# Fitting a minibinder to an archaeal ParE toxin

This site on ParE, the toxin of an archaeal parDE toxin-antitoxin system, poses a mixed chemical problem. Nonpolar side chains and an exposed strand edge lie among lysines and acidic residues, so a partner must cover greasy surface while accommodating nearby charges.

Target: MPDERIRKVVFLDKKVEAAYLKLADATSEEQRLHSQLEEAFKELKKSNERGIKIPSKLWPKEYARLGIDNLWKYDMDNGWRLIYTLSGDKIEVMVIILEWFGHKEYAKRFGYKVG

Starting binder, 67 residues: EIILYREEYPKGDNYLIADLRQTRDGKYYVHVIEARGGLESIVFRARKSSLEEAERILREAVRFLLQ

A model of the two together, with the target as the first chain:
């Protein structure tokens, strides 16, 4: 059976929410990022297949303190990536929004080189 | 994960959602989520090894956040 659980998007904390809201009133590029994040949230509410799971060996140390057992990325335009974790049961899933990075910062944080 | 219970508490024009879950490793996660303006954010989270402590800290967090 496909996973048809109800999905809710929840920010990790008020700081992440505030950072998202500030984008809407900032430069044109930041407003574009806000729109991309808004679209990402809508897509993630539709299906668990929209992002890519990040293997635990690649997680930056900062995520160890969150007590999570999964980490995902959702690729957006211009090299931006949204980072989130999933928490749920057989009825409902919370998509917990952690942060987002441009291409350069993402590569720095995740050491995105294999081999 | 299994959601063991969830309750909502009005707070002015907004509300808090108290959520207690058991993870696959047998530990307990609690979240308090504030919903306002169509957005939801976690405003408290904790992990405990016992259900009693998880329930207590969740109740304490909701009480604090409602004042």
């Amino acid at each position: 059976m496909p996973d048809e659980r109800i999905r809710k998007v929840v920010f990790l904390d008020k700081k992440v929410e505030a950072a998202y809201l500030k984008l809407a009133d900032a430069t044109s590029e930041e407003q574009r990022l806000h729109s991309q994040l808004e679209e990402a949230f809508k897509e993630l509410k539709k299906s668990n297949e929209r992002g890519i799971k990040i293997p635990s060996k690649l997680w930056p140390k900062e995520y160890a303190r969150l007590g999570i057992d999964n980490l995902w990325k959702y690729d957006m335009d211009n090299g931006w990536r949204l980072i989130y974790t999933l928490s749920g049961d057989k009825i409902e899933v919370m998509v917990i929004i952690l942060e987002w990075f441009g291409h350069k910062e993402y590569a720095k944080r995740f050491g995105y080189k294999v081999g | 994960e299994i959601i063991l219970y969830r309750e909502e508490y009005p707070k002015g024009d907004n509300y808090l959602i108290a959520d207690l879950r058991q993870t696959r490793d047998g530990k307990y996660y609690v979240h308090v989520i504030e919903a306002r303006g169509g957005l939801e954010s976690i405003v408290f989270r904790a992990r405990k090894s016992s259900l009693e402590e998880a329930e207590r800290i969740l109740r304490e967090a909701v009480r604090f956040l409602l004042q």

All structures here are modeled, and every effect on binding is a prediction rather than a measurement. Each step changes the current lead, the best design so far. Changed residues belong to the binder, and the partners they touch belong to the target.

## The strand edge and sheet face

Q: Glu40, on the binder's fourth strand, forms a salt bridge with target Lys8, rests on Val10 and pairs backbones with Phe11. How does Glu40→Tyr compare with the starting design?

A: It is predicted to bind better and becomes the current lead. Tyr40 keeps the backbone pairing and lies against Lys8 and Val10. Covering their nonpolar carbons probably outweighs the lost salt bridge.

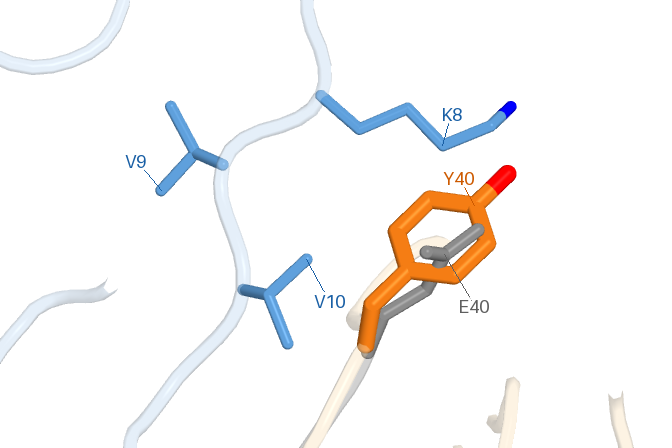
Glu40→Tyr beside Lys8, Val9 and Val10, with the old side chain gray, the new one orange and target residues blue. The close-ups each come from a single predicted structure, whose polar contacts are dashed; the text follows the consensus of the predictions, so the two can differ.

Q: Ile3, on the first strand, touches target Asp89, and His31, on the third, touches Met94. What is the effect of Ile3→Arg/His31→Phe?

A: Positive, by prediction, and both changes are kept. Arg3 forms salt bridges with Asp89 and Glu92, while Phe31 gives Met94 a less polar partner. Either could explain the gain.

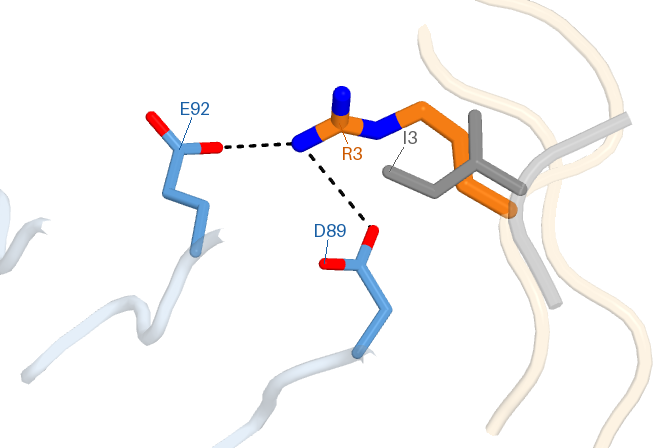
Ile3→Arg with target Asp89 and Glu92.

Q: Phe31 covers target Met94, and neighboring Glu34 forms a salt bridge with Lys14. Is Phe31→Asn/Glu34→Asp cause for worry?

A: Yes, binding is predicted to worsen, so the lead stands. Asp34 retains the salt bridge, but Asn31 only grazes Met94. Uncovering the methionine is a likely cost, though neither change is tested alone.

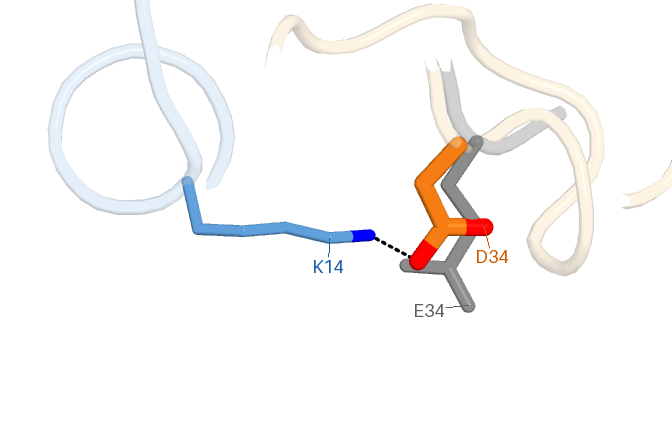
Glu34→Asp with target Lys14.

## The binder's tip and fourth strand

Q: Glu1, at the binder's tip, hydrogen-bonds to target Ser87 and the Gly88 backbone. How does Glu1→Met look?

A: Poor: modeled binding deteriorates, and the change is dropped. Met1 merely brushes Ser87, Gly88 and Asp89. In this design, it apparently gives up working hydrogen bonds for little in return.

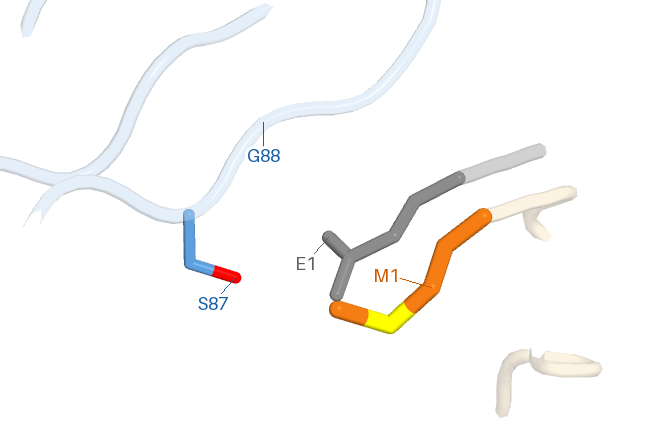
Glu1→Met with target Ser87 and Gly88.

Q: Leu39 nestles against target Phe11, Glu17 and Leu21, while Tyr40 covers Lys8 and Val10. How does Leu39→Asn/Tyr40→Asp compare with the current lead?

A: It is predicted to bind far worse and is discarded. Asn39 reaches only Phe11, and Asp40 loses Lys8. The backbone pairing survives, suggesting that it cannot compensate for small polar side chains on this nonpolar patch.

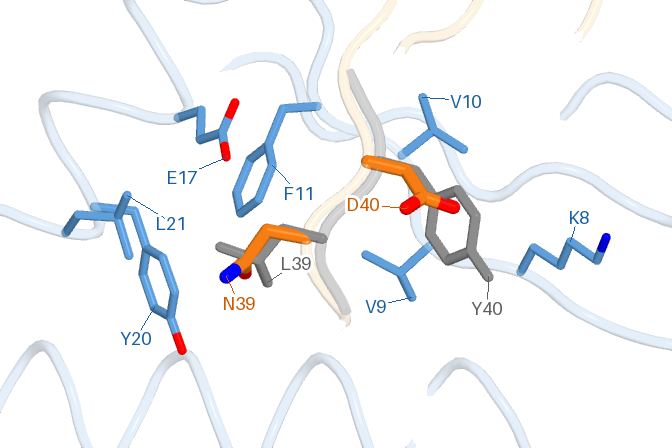
Leu39→Asn/Tyr40→Asp with target Lys8, Val10, Phe11, Glu17 and Leu21.

## The central strands

Q: Ile33, on the third strand, sits against target Val10. What effect does Ile33→Phe have?

A: A negative one in the model, so isoleucine stays. Phe33 touches Met94 as well as Val10, so the contacts alone do not explain the loss. The ring may be too bulky here.

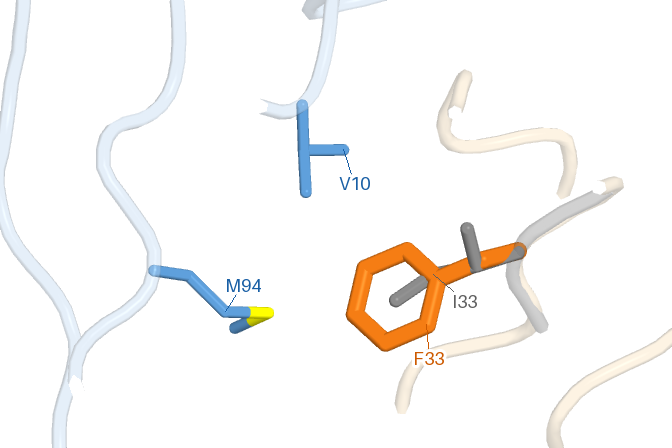
Ile33→Phe with target Val10 and Met94.

Q: Arg36, also on the third strand, forms a salt bridge with target Glu17 but lies near the positive Lys14. Should Arg36→Lys worry us?

A: No, predicted binding is about the same, and the lead keeps arginine. Lys36 loses the salt bridge and has little contact with Lys14, so lost attraction and eased repulsion may cancel.

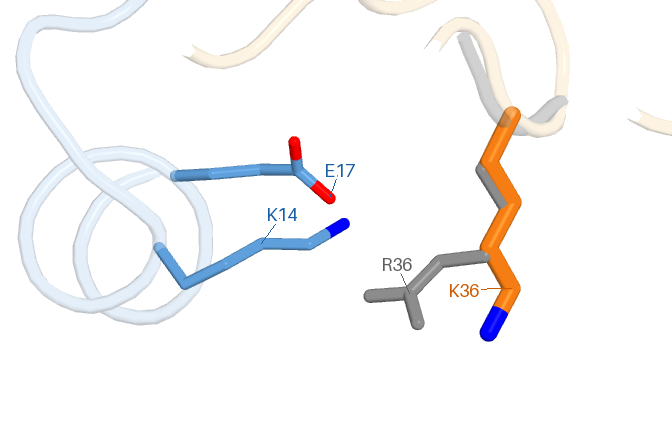
Arg36→Lys with target Lys14 and Glu17.

Q: Asp19, on the second strand, lies close to the similarly charged target Glu92. How does Asp19→Ile look?

A: Promising: computed binding improves, and this becomes the current lead. Ile19 only skims Glu92 and Met94, so the benefit probably comes from removing repulsion.

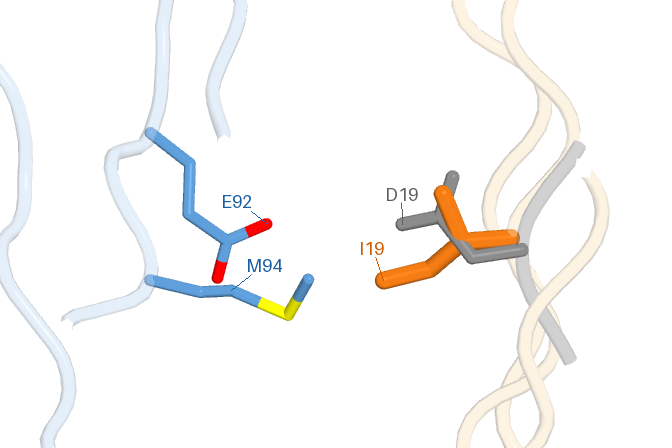
Asp19→Ile with target Glu92 and Met94.

## The helix patch and loops

Q: Leu4 has no steady contact, and the loop residue Arg24 forms a salt bridge with target Asp69. Leu39 touches Phe11, Glu17 and Leu21, and Tyr40 covers Lys8 and Val10. How does Leu4→Phe/Arg24→Ala/Leu39→Lys/Tyr40→Phe compare with the lead?

A: It is expected to bind far worse, and none of it is kept. Phe4 reaches Ile91 and Phe40 preserves tyrosine's contacts, but Ala24 loses its bridge and Lys39 loses Leu21. Placing a charge against Phe11 is one plausible cause.

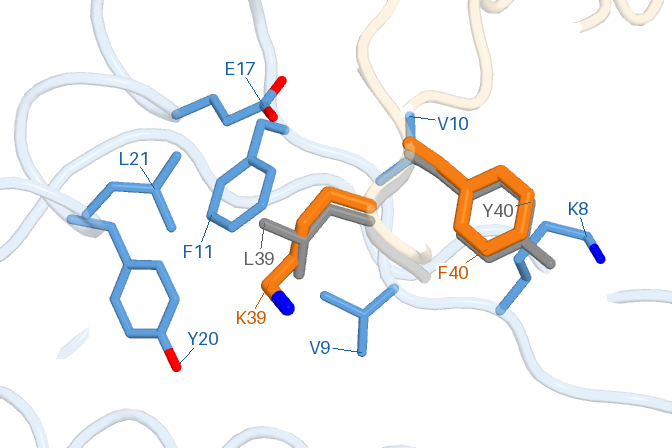
Leu39→Lys/Tyr40→Phe with target Lys8, Val10, Phe11, Glu17 and Leu21.

Q: In the current lead, Glu1 only brushes target Lys90. What is the effect of Glu1→Met in this setting?

A: Positive, according to the model, and it is carried forward. Met1 makes a backbone hydrogen bond with Gly88, and binder Arg21 settles against Asp89. Since the arrival of Ile19, Glu1 lacks its earlier hydrogen bonds, so replacing it probably costs less.

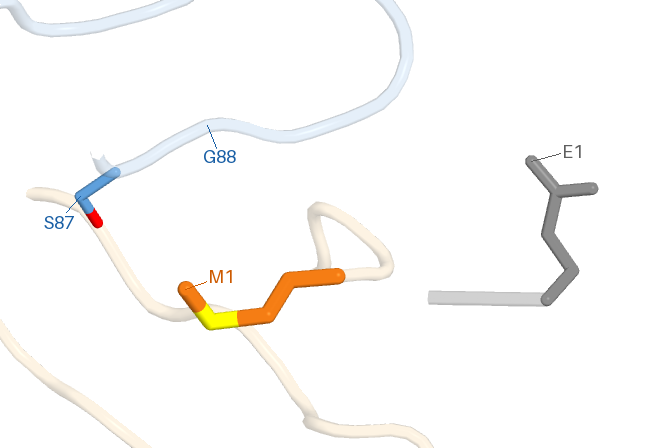
Glu1→Met with target Ser87 and Gly88, the old binder laid onto the new pose.

Q: Tyr29, on the third strand, grazes target Gly67. Is Tyr29→His a concern?

A: No, it seems to leave predicted binding alone, and the lead is unchanged. His29 has no steady contact, while binder Arg47 gains a hydrogen bond to the Gly67 backbone. Position 29 appears peripheral.

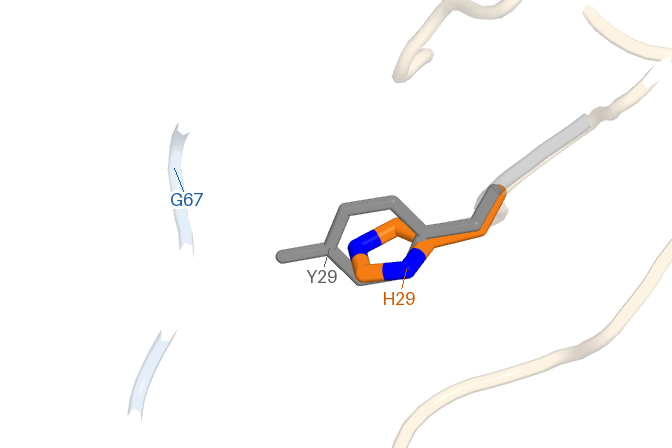
Tyr29→His with target Gly67.

Q: Arg3 lies against target Asp89 and Ile91 and forms salt bridges with Asp89 and Glu92. How does Arg3→Lys look?

A: Very poor: predicted binding falls sharply, so arginine stays. Lys3 makes no lasting contact, binder Met1 loses its bond to Gly88, and Arg21 no longer rests on Asp89. Positive charge alone is apparently insufficient, and staying seated against this loop may matter more.

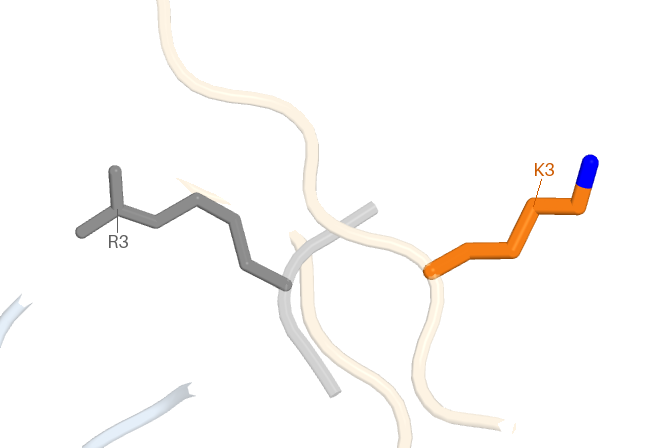
Arg3→Lys, with the old binder laid onto the new pose.

## Across the sheet face

Q: Phe31 covers target Met94, and Ile33 touches Val10. How does Phe31→Leu/Ile33→Phe compare with the lead?

A: It is predicted to bind far worse and is set aside. Both new residues touch Met94 and Phe33 still meets Val10, but binder Met1 and Arg21 lose hydrogen bonds to the Gly88 and Ser87 backbone. Moving the ring may shift how the sheet sits, consistent with the earlier loss from Phe33 alone.

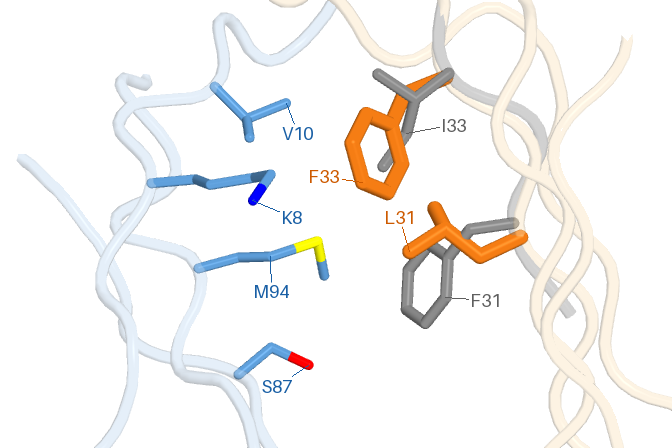
Phe31→Leu/Ile33→Phe with target Lys8, Val10, Ser87 and Met94.

Q: Arg3 bridges target Asp89 and Glu92, Tyr29 grazes Gly67, and Ile33 touches Val10. Ser41, on the fourth strand, touches Lys14 and hydrogen-bonds to Glu17. What is the effect of Arg3→Leu/Tyr29→Lys/Ile33→Val/Ser41→Thr?

A: Positive in the prediction, and all four enter the lead. Thr41 keeps serine's contacts and adds Phe11 and Asp13, Val33 still meets Val10, and Lys29 remains marginal. Leu3 rests on Asp89 without salt bridges, so charge there appears dispensable. Threonine's extra methyl may help, but no change can be credited alone.

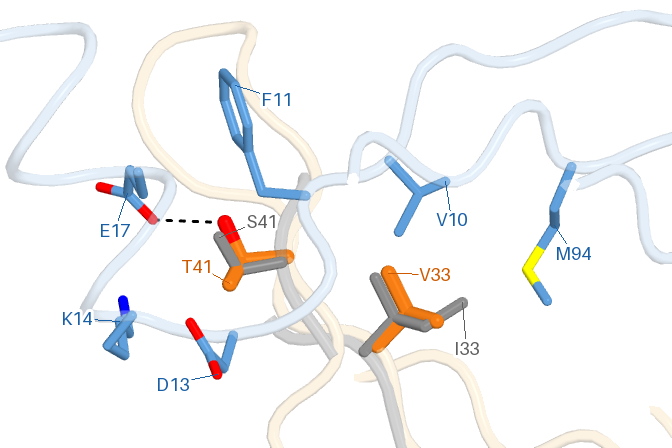
Ile33→Val/Ser41→Thr with target Val10, Phe11, Asp13, Lys14 and Glu17.

Q: Arg21, on the second strand, hydrogen-bonds to target Ser87 and forms salt bridges with Asp89 and Glu92, while Phe31 covers Met94. Should we worry about Arg21→Phe/Phe31→Leu?

A: Yes, binding is expected to weaken, so the lead stands. Phe21 touches Gly88, Asp89 and Met94, and Leu31 still meets Met94. Losing arginine's polar network is a likely cost, though the smaller Leu31 may contribute.

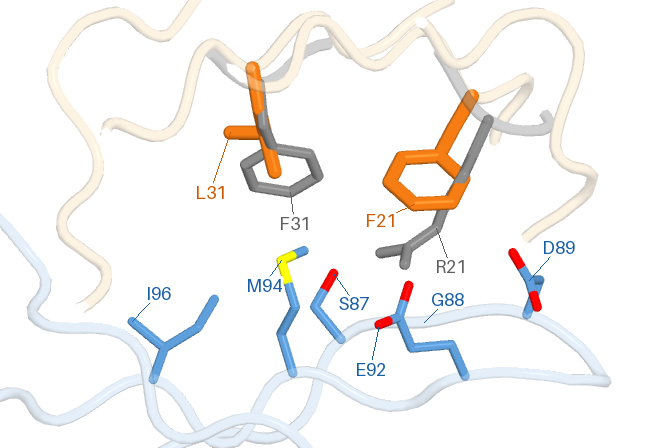
Arg21→Phe/Phe31→Leu with target Ser87, Gly88, Asp89, Glu92 and Met94.

Q: Leu3 touches target Asp89, Arg6 and Glu34 form salt bridges with Glu92 and Lys14 respectively, and Leu39 meets Phe11, Glu17 and Leu21. How does Leu3→Gln/Arg6→Gln/Glu34→Gln/Leu39→Phe look?

A: Very poor, with a large predicted loss, and it is not kept. Gln3 still touches Asp89, but Gln6 hardly reaches Glu92, Gln34 offers Lys14 only a hydrogen bond, and Phe39 trades Glu17 for Tyr20. The lost salt bridges and bulkier ring may share the blame.

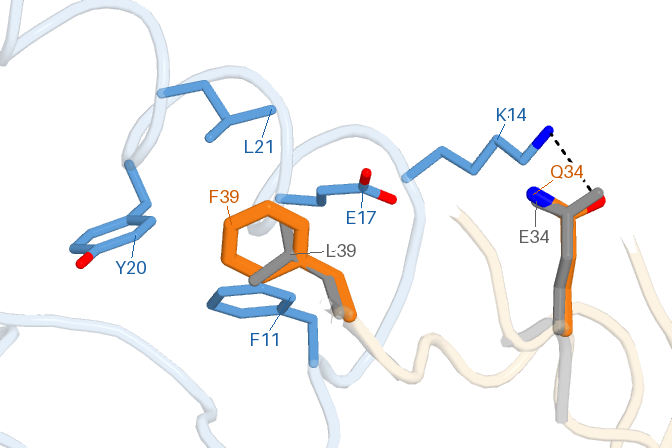
Glu34→Gln/Leu39→Phe with target Phe11, Lys14, Glu17, Tyr20 and Leu21.

## The whole interface

The best design carries Glu1→Met/Ile3→Leu/Asp19→Ile/Tyr29→Lys/His31→Phe/Ile33→Val/Glu40→Tyr/Ser41→Thr. It is predicted to bind far better than the start, with a confidently modeled interface.

Final binder: MILLYREEYPKGDNYLIAILRQTRDGKYKVFVVEARGGLYTIVFRARKSSLEEAERILREAVRFLLQ

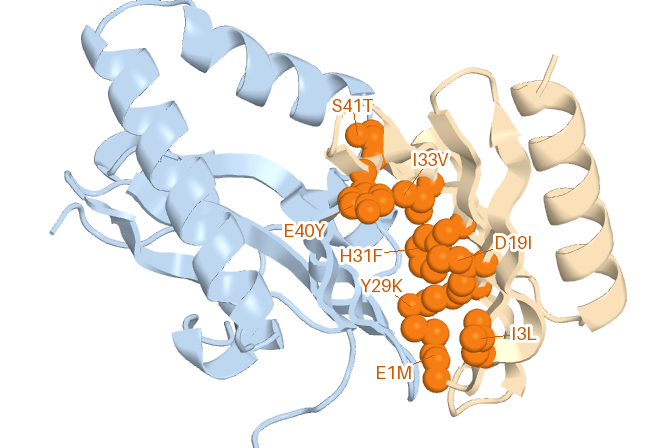
The final complex, with the target pale blue, the binder pale orange and side chains that differ from the start as orange spheres.

The predictions favor a binder strand that pairs with target Phe11 through the backbones of positions 40 and 42, surrounded by well-fitted nonpolar side chains. These are tyrosine at 40 over Lys8 and Val10, leucine at 39 against Phe11 and Leu21, phenylalanine at 31 on Met94, and valine or isoleucine at 33. The evidence for 31 and 39 comes only from combined changes.

Around this core, the favored design gives the target's Asp89 and Glu92 positive partners in Arg21 and Arg6, matches Lys14 with Glu34, and offers Glu17 the hydroxyl of Thr41. Position 3 accepts arginine or leucine seated against Asp89, while the value of Met1 depends on the rest of the design.

The models argue against an acid at 19 near target Glu92, phenylalanine at 33, lysine at 3 and, more tentatively, polar side chains at 31 or 39.